# Nanobody replacements against LolB

The target is the outer-membrane lipoprotein LolB from Bordetella petrii.

Target sequence: CASVPDAPSGTAEGAFSRGGRFAITMTESSGEQQAVQGGFTWRDDGRRYQLDLTNPLGSTEARVEGRPGHATLTKADGTVLQADTPDALVEEALGSPVPVSGLRDWLRGRVADDAPAGKLQSDAQGRPLSFEQDGWQARLSRYDDQGPGLLVLQRTEPGRRIVVRLAVSQP

Starting nanobody: EVQLVESGGRLVRTGGSLRLSCAASGFTSSIVAMGWFRQAPGKEREVVAAIWLDLGDTTHASFVKGRFTISRDNAKNTVYLQMNSLKPEDTAVYYCAAALDVYIARPSDYDYWGQGTQVTVSS

Modelled complex:
Amino acid sequence: CASVPDAPSGTAEGAFSRGGRFAITMTESSGEQQAVQGGFTWRDDGRRYQLDLTNPLGSTEARVEGRPGHATLTKADGTVLQADTPDALVEEALGSPVPVSGLRDWLRGRVADDAPAGKLQSDAQGRPLSFEQDGWQARLSRYDDQGPGLLVLQRTEPGRRIVVRLAVSQP
Amino acid sequence: EVQLVESGGRLVRTGGSLRLSCAASGFTSSIVAMGWFRQAPGKEREVVAAIWLDLGDTTHASFVKGRFTISRDNAKNTVYLQMNSLKPEDTAVYYCAAALDVYIARPSDYDYWGQGTQVTVSS
């Protein structure tokens, strides 16, 4: 039997893995501020992806598995939730929307091609540095040959502003 | 590298106010966030407040909620800690710190540290 899935070279979402730390701040219109931080690991075989979210001590809090149009979240206690998008599942687990759907491309340094993007700015090599997509303002920096090492994602909703930061480390 | 210099610590009365400053110099473009910590005698160093320099969003420890506010001056790479309604338990050495990564909750998350400034709150 086949061991690990082979990801063909040249697919838009071919095999990919990135991990690091995240931090989320939420500022309510009242002025109240909340923050969440933890670790993340993204594994992607080109067909499906897996996002592990950990607390700062490294213990897994949630695992998101998905593909376009379908996602599941498994909590540490074994509870399984399903939704059309992973973003709602992560919001339930962390208390904040996180653009998991967009991250599949943004972690690679690509603007997703399934939704309009605006205000795109790129470096001399054509790698995106900033853009707006799906209601998020994205800033990508600290590029290596796999993608950005720092992502700063901002969203303004009625009554609150959310900033999601992901810092990629080299495992 | 990065150097951090705190100033403003002094003796103040209970109920008083004080503003601490921290100036960052050197290779400051690598800094993601800055924070204020405090350490009382016999206690571990603890986070008081932190600010991400890119967008200015902040966090504050629950024990200072409503009394202390962190802020920044992007043009000078300076952060401030405004301390109001001071209590004797706020007596500590206050440290400025800078982080190159996105974790900001614990002292180990910070890469550069100032030498500290003493705040003493008397009755």
């Amino acid at each position: 039997c086949a061991s690990v899935p082979d990801a063909p070279s040249g697919t838009a979402e071919g095999a990919f893995s990135r991990g690091g730390r995240f931090a989320i701040t939420m500022t309510e219109s009242s002025g109240e501020q909340q923050a969440v931080q933890g670790g993340f690991t993204w594994r992607d075989d080109g067909r499906r992806y897996q996002l592990d979210l950990t607390n700062p001590l490294g213990s897994t809090e949630a695992r998101v598995e998905g593909r376009p149009g379908h996602a599941t979240l498994t909590k540490a206690d074994g509870t399984v939730l399903q939704a059309d998008t992973p973003d709602a599942l992560v919001e339930e687990a962390l208390g904040s929307p996180v653009p998991v759907s967009g991250l599949r491309d943004w972690l690679r340094g690509r603007v997703a091609d399934d939704a309009p993007a605006g205000k795109l700015q790129s470096d001399a090599q054509g790698r995106p540095l900033s853009f707006e997509q799906d209601g998020w303002q994205a800033r990508l920096s600290r590029y290596d040959d796999q993608g950005p090492g720092l992502l700063v994602l901002q969203r303004t909703e009625p009554g609150r502003r959310i900033v999601v930061r992901l810092a990629v480390s080299q495992p | 590298e990065v150097q951090l210099v705190e100033s403003g610590g002094r003796l103040v009365r209970t109920g008083g106010s004080l503003r601490l400053s921290c100036a960052a110099s050197g290779f400051t473009s690598s800094i993601v966030a800055m924070g204020w910590f405090r350490q009382a005698p016999g206690k571990e160093r603890e986070v008081v407040a932190a600010i991400w320099l890119d967008l200015g969003d902040t966090t504050h420890a629950s024990f200072v909620k409503g009394r202390f506010t962190i802020s920044r001056d992007n043009a000078k790479n300076t952060v401030y800690l405004q301390m109001n309604s001071l209590k004797p338990e706020d007596t500590a050495v206050y440290y400025c710190a800078a982080a190159l990564d996105v974790y900001i909750a614990r002292p180990s998350d910070y890469d550069y540290w100032g030498q500290g400034t003493q705040v003493t709150v008397s009755s």

All structures and binding outcomes here are computational predictions, not measurements.

## 1. T58Y

Problem: What does T58Y, in the binder's CDR2, do to the starting design?

Solution: Predicted binding is about the same, so the start remains the running best. Threonine's hydrogen bond to target Q33 gives way to tyrosine packing against that residue, apparently an even trade.

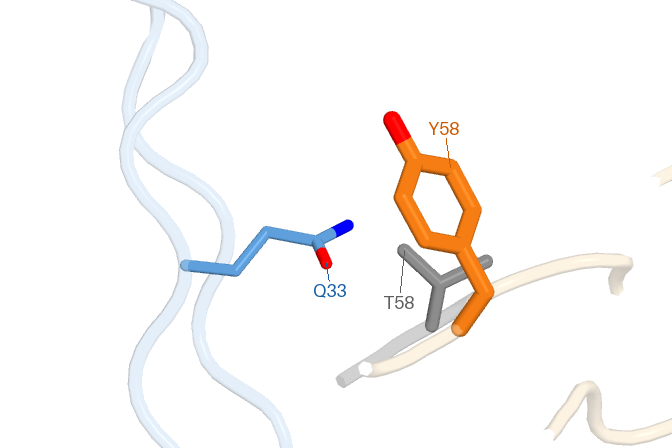
T58Y beside target Q33, with the old side chain gray, the new one orange and target residues blue. Each close-up shows one of several predicted models, with close polar atoms joined by dashes; a bond that most other predictions lack is treated as absent in the text.

## 2. Y103H+I104S

Problem: How does CDR3 respond to Y103H+I104S?

Solution: The modelled interaction hardly changes, and neither replacement is kept. Histidine loses target P56 but still lies against R21, Q37 and G38. Position 104 bonds to target Q37 through its backbone, which serine preserves.

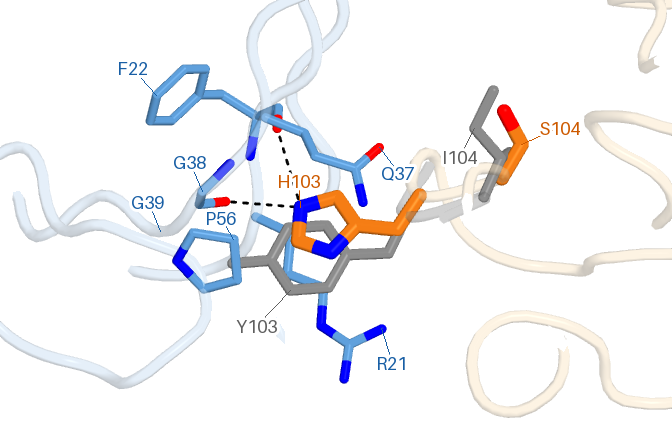
Y103H+I104S with target R21, Q37, G38 and P56.

## 3. L55E+Y103Q

Problem: What follows from L55E+Y103Q, spanning CDR2 and CDR3?

Solution: Predicted binding is probably weaker, and the mutant is dropped. Glutamate exchanges leucine's packing against target Q154 and V163 for salt bridges to R139 and R161. Glutamine gives up packing against target G38 and P56. The new charge pairs may not repay the lost packing.

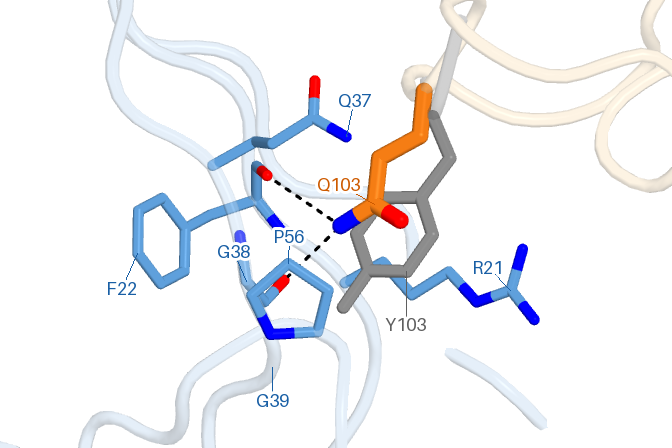
Y103Q with target R21, Q37, G38 and P56.

## 4. L55Y+V102I+Y103F+A105D

Problem: How does L55Y+V102I+Y103F+A105D compare with the running best?

Solution: The two are about level in predicted binding, so the start stays. Y55 adds target Q137, R139 and V152, and I102 adds target L166. F103, lacking tyrosine's hydroxyl, loses the hydrogen bonds to the target backbone and the P56 contact. Position 105 still only grazes target Q37. Gains and losses may cancel.

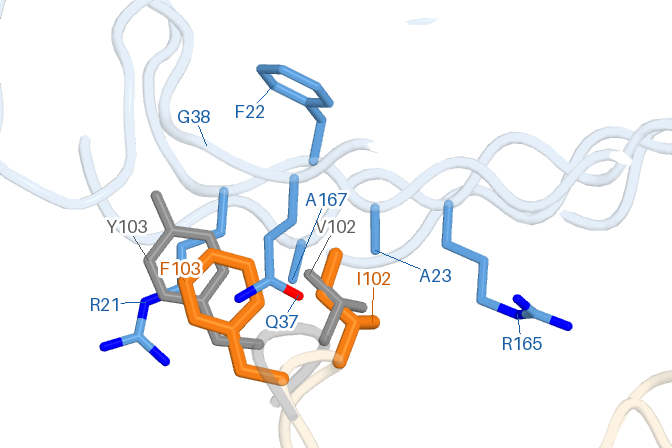
V102I+Y103F with target R21, F22, Q37 and R165.

## 5. V102I+Y103W

Problem: What does V102I+Y103W do in CDR3?

Solution: Predicted binding is stronger, and this mutant becomes the running best. Isoleucine keeps valine's contacts with target R21, F22, A23, R165 and A167 and adds L166. Tryptophan retains tyrosine's packing partners and hydrogen-bonds to the target backbone at F22 and G38 instead of G38 and G39. Binder framework residue H60 also gains bonds to target Q33. The larger side chains plausibly fill the site better, though neither can be credited alone.

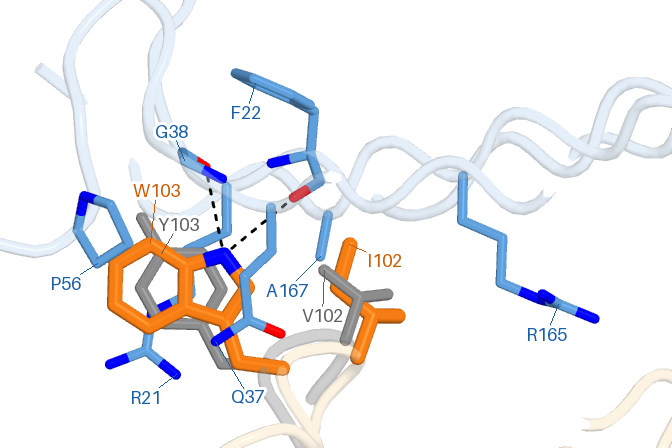
V102I+Y103W with target R21, F22, G38 and P56.

## 6. D101A

Problem: What is the effect of D101A in CDR3?

Solution: The modelled interaction gets weaker, so D101 stays. Alanine cannot form aspartate's salt bridge to target R21, and binder L55 also loses target Q154. This lone replacement suggests that the charge pair matters.

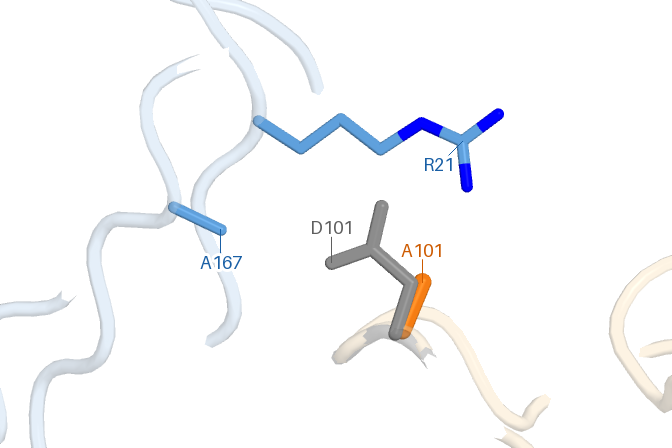
D101A with target R21 and A167.

## 7. A105L

Problem: How does A105L, further along CDR3, fare?

Solution: Predicted binding is slightly stronger, and L105 joins the running best. Its backbone still bonds to target Q37, while the longer side chain now rests against A35 and Q37, probably burying a little more surface.

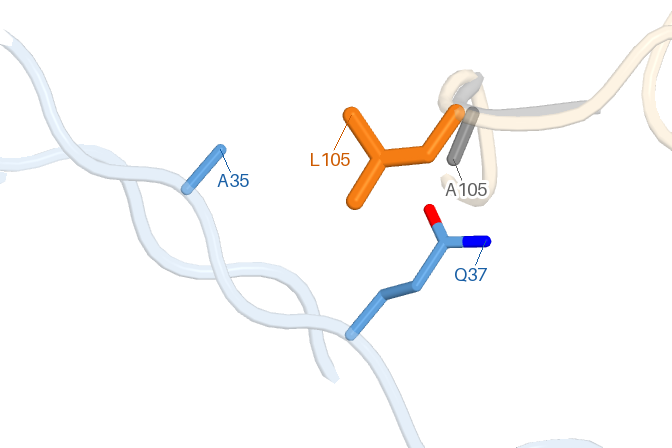
A105L with target A35 and Q37.

## 8. D54Y+T59Q+I102Q+W103S

Problem: What happens with D54Y+T59Q+I102Q+W103S?

Solution: Predicted binding is far weaker, and the mutant is discarded. Its pose is too uncertain to assign contacts. Removing D54's salt bridge to target R165 and the hydrophobic bulk of I102 and W103 is a likely cause; binder T59 made little contact.

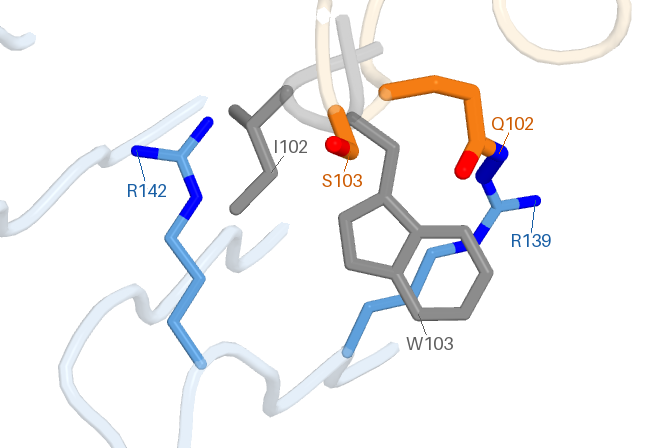
I102Q+W103S with target R139 and R142, the old binder overlaid on the new pose.

## 9. I104F+L105D

Problem: Where does I104F+L105D leave the design?

Solution: The modelled interaction gets much weaker, and the running best stands. No reliable pose emerges. Aspartate may be a poor substitute for leucine against target A35 and Q37, but mutant 4 tolerated D105, so the size of the loss is unexplained.

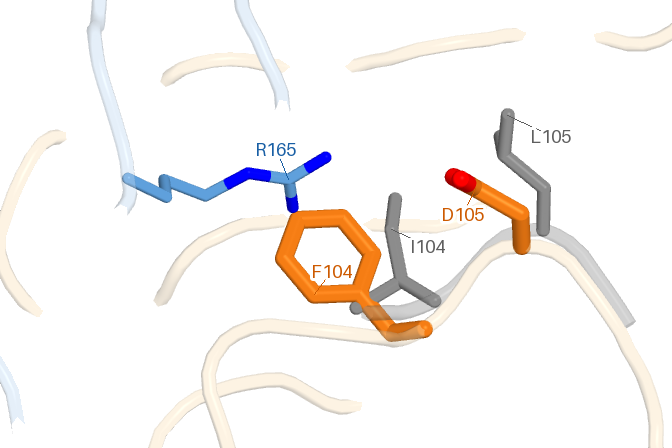
I104F+L105D with target R165, the old binder overlaid on the new pose.

## 10. W103Q+R106I

Problem: What does W103Q+R106I change in CDR3?

Solution: Predicted binding holds roughly steady, and the mutant is not adopted. Glutamine stops packing against target G38 and P56 but preserves the hydrogen bonds to the F22 and G38 backbone, which may suffice here. Binder position 106 goes from marginal contact to nothing steady.

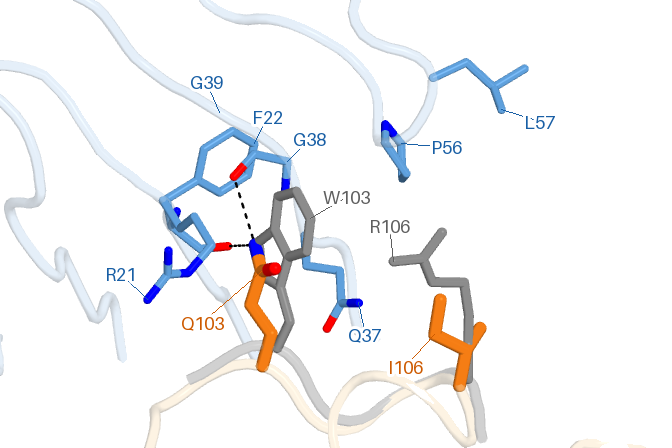
W103Q+R106I with target F22, G38, P56 and L57.

## 11. L55Y+L105G

Problem: What results from L55Y+L105G?

Solution: The modelled interaction probably gets weaker, so neither replacement is kept. Y55 adds target R139 and V152, but glycine loses leucine's hold on target A35 and Q37. Binder T58 and H60 also lose bonds to target Q33. These losses seem to outweigh the additions.

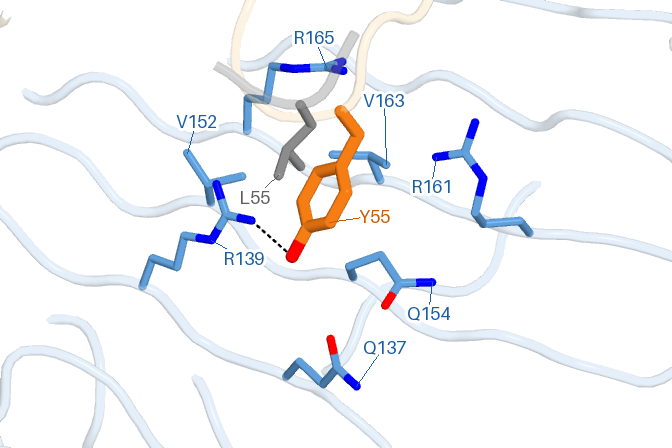
L55Y with target R139, V152, Q154 and V163.

## 12. W103F+L105G

Problem: How does W103F+L105G compare with the running best?

Solution: It is far weaker in predicted binding and is set aside. Phenylalanine has no side-chain donor for the target backbone at F22 and G38, and it misses P56. Glycine only brushes target Q37, to which binder I104 and D109 also lose hydrogen bonds. Loosening neighbouring anchors together may compound the cost.

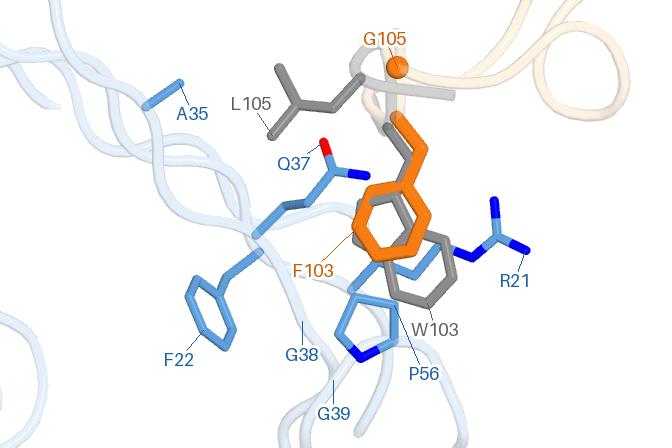
W103F+L105G with target F22, A35, Q37 and G38.

## 13. W52Y+D54M+I102L+W103Y

Problem: What comes of W52Y+D54M+I102L+W103Y?

Solution: Predicted binding is weaker, and nothing carries forward. M54 touches target V152 but forfeits the R165 salt bridge. L102, branched differently from isoleucine, loses target R21, F22 and A23. Either could explain the decline, as might Y103's missing bond to target F22. Y52 keeps tryptophan's contacts with target T25 and R165.

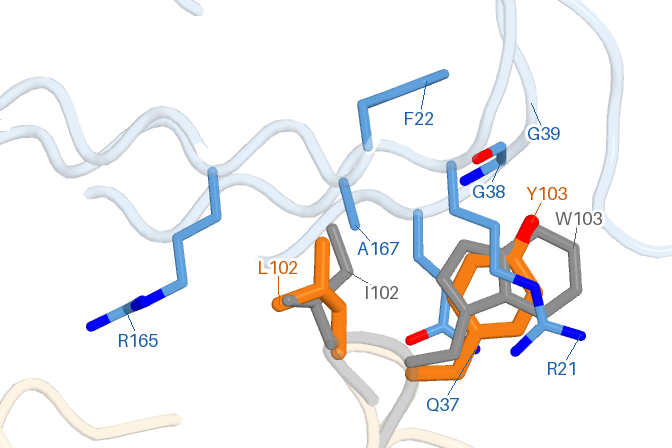
I102L+W103Y with target R21, F22, G38 and R165.

## 14. D57W+D101Y

Problem: What is the effect of D57W+D101Y?

Solution: The modelled interaction gets far weaker, so both aspartates stay. The mutant cannot be placed with confidence. Binder D57 had paired with target R165 and hydrogen-bonded to T25, while binder D101 paired with target R21. Bulky neutral rings presumably cannot stand in for those charges.

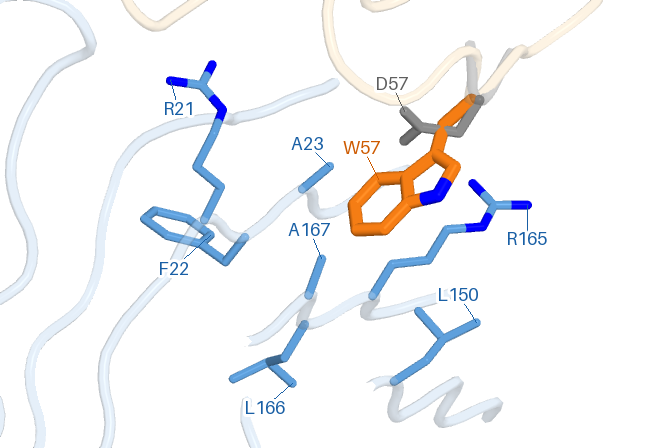
D57W with target R21, A23 and R165, the old binder overlaid on the new pose.

## 15. V32L+W52F+L55Y+I104W

Problem: How does V32L+W52F+L55Y+I104W, spanning all three CDRs, fare?

Solution: Predicted binding is slightly stronger, making this the running best. Y55 keeps target Q154 and V163, adds V152 and R161, and hydrogen-bonds to R139. W104 reaches target T25 while retaining its backbone bond to Q37. F52 keeps the same partners, and L32 stays peripheral, near target R142. The added aromatic packing may explain the gain, but no replacement is isolated.

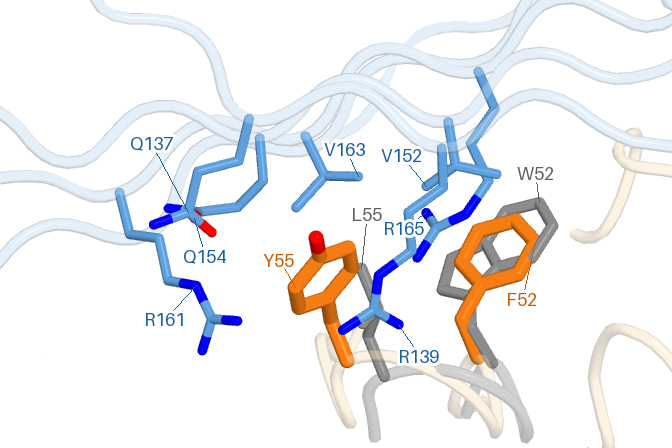
W52F+L55Y with target R139, V152, R161 and R165.

## 16. L32V+I102V+W103Q+L105S

Problem: What happens with L32V+I102V+W103Q+L105S?

Solution: The modelled interaction gets weaker, and the running best is unchanged. V102 loses target L166, Q103 loses packing against target G38 and P56, and S105 loses packing along target A35, V36 and Q37. Binder V32 remains marginal. Both polar replacements make hydrogen bonds, apparently too little compensation for the reduced packing.

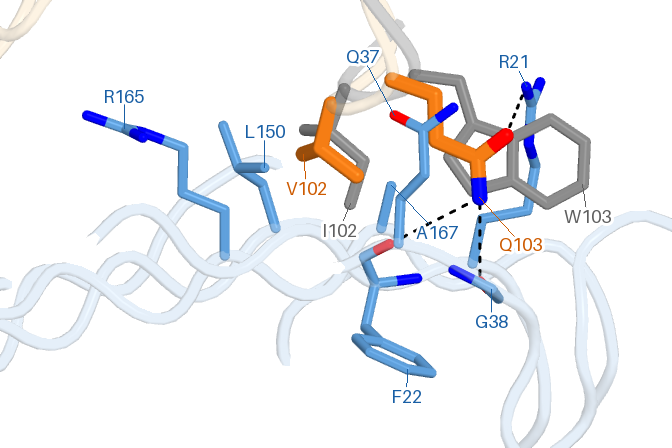
I102V+W103Q with target R21, F22, Q37 and G38.

## What LolB wants from a binder

The best design overall is mutant 15, carrying V32L+W52F+L55Y+V102I+Y103W+I104W+A105L. Its predicted binding is far stronger than the start's, and its interface is modelled with confidence.

Final sequence: EVQLVESGGRLVRTGGSLRLSCAASGFTSSILAMGWFRQAPGKEREVVAAIFLDYGDTTHASFVKGRFTISRDNAKNTVYLQMNSLKPEDTAVYYCAAALDIWWLRPSDYDYWGQGTQVTVSS

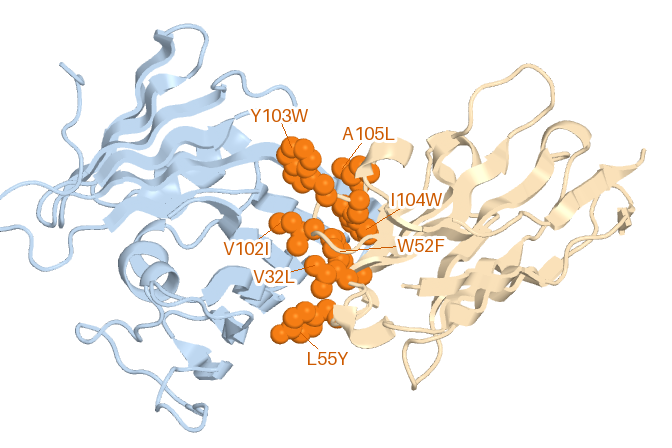
The final complex, with the target pale blue, the binder pale orange and side chains that differ from the start as orange spheres.

The predictions favor CDR2 and CDR3 covering the target's strands with acidic and hydrophobic side chains. Binder D101 pairs with target R21, and binder D54 and D57 with target R165, although only D101 is tested alone.

In CDR3, they favor isoleucine at 102, bridging target R21–A23 and R165–A167, and leucine at 105 against target A35–Q37. Position 103 suits a side chain that both packs and donates a hydrogen bond to the target backbone: tryptophan does so, while histidine and glutamine are tolerated in some combinations. Aromatics at binder 52, 55 and 104 fit, with support only as a group. Binder T58 and H60 add hydrogen bonds to target Q33.

The predictions argue against removing the aspartates, cutting L105 down to glycine or a small polar residue, or stripping packing from several CDR3 positions at once.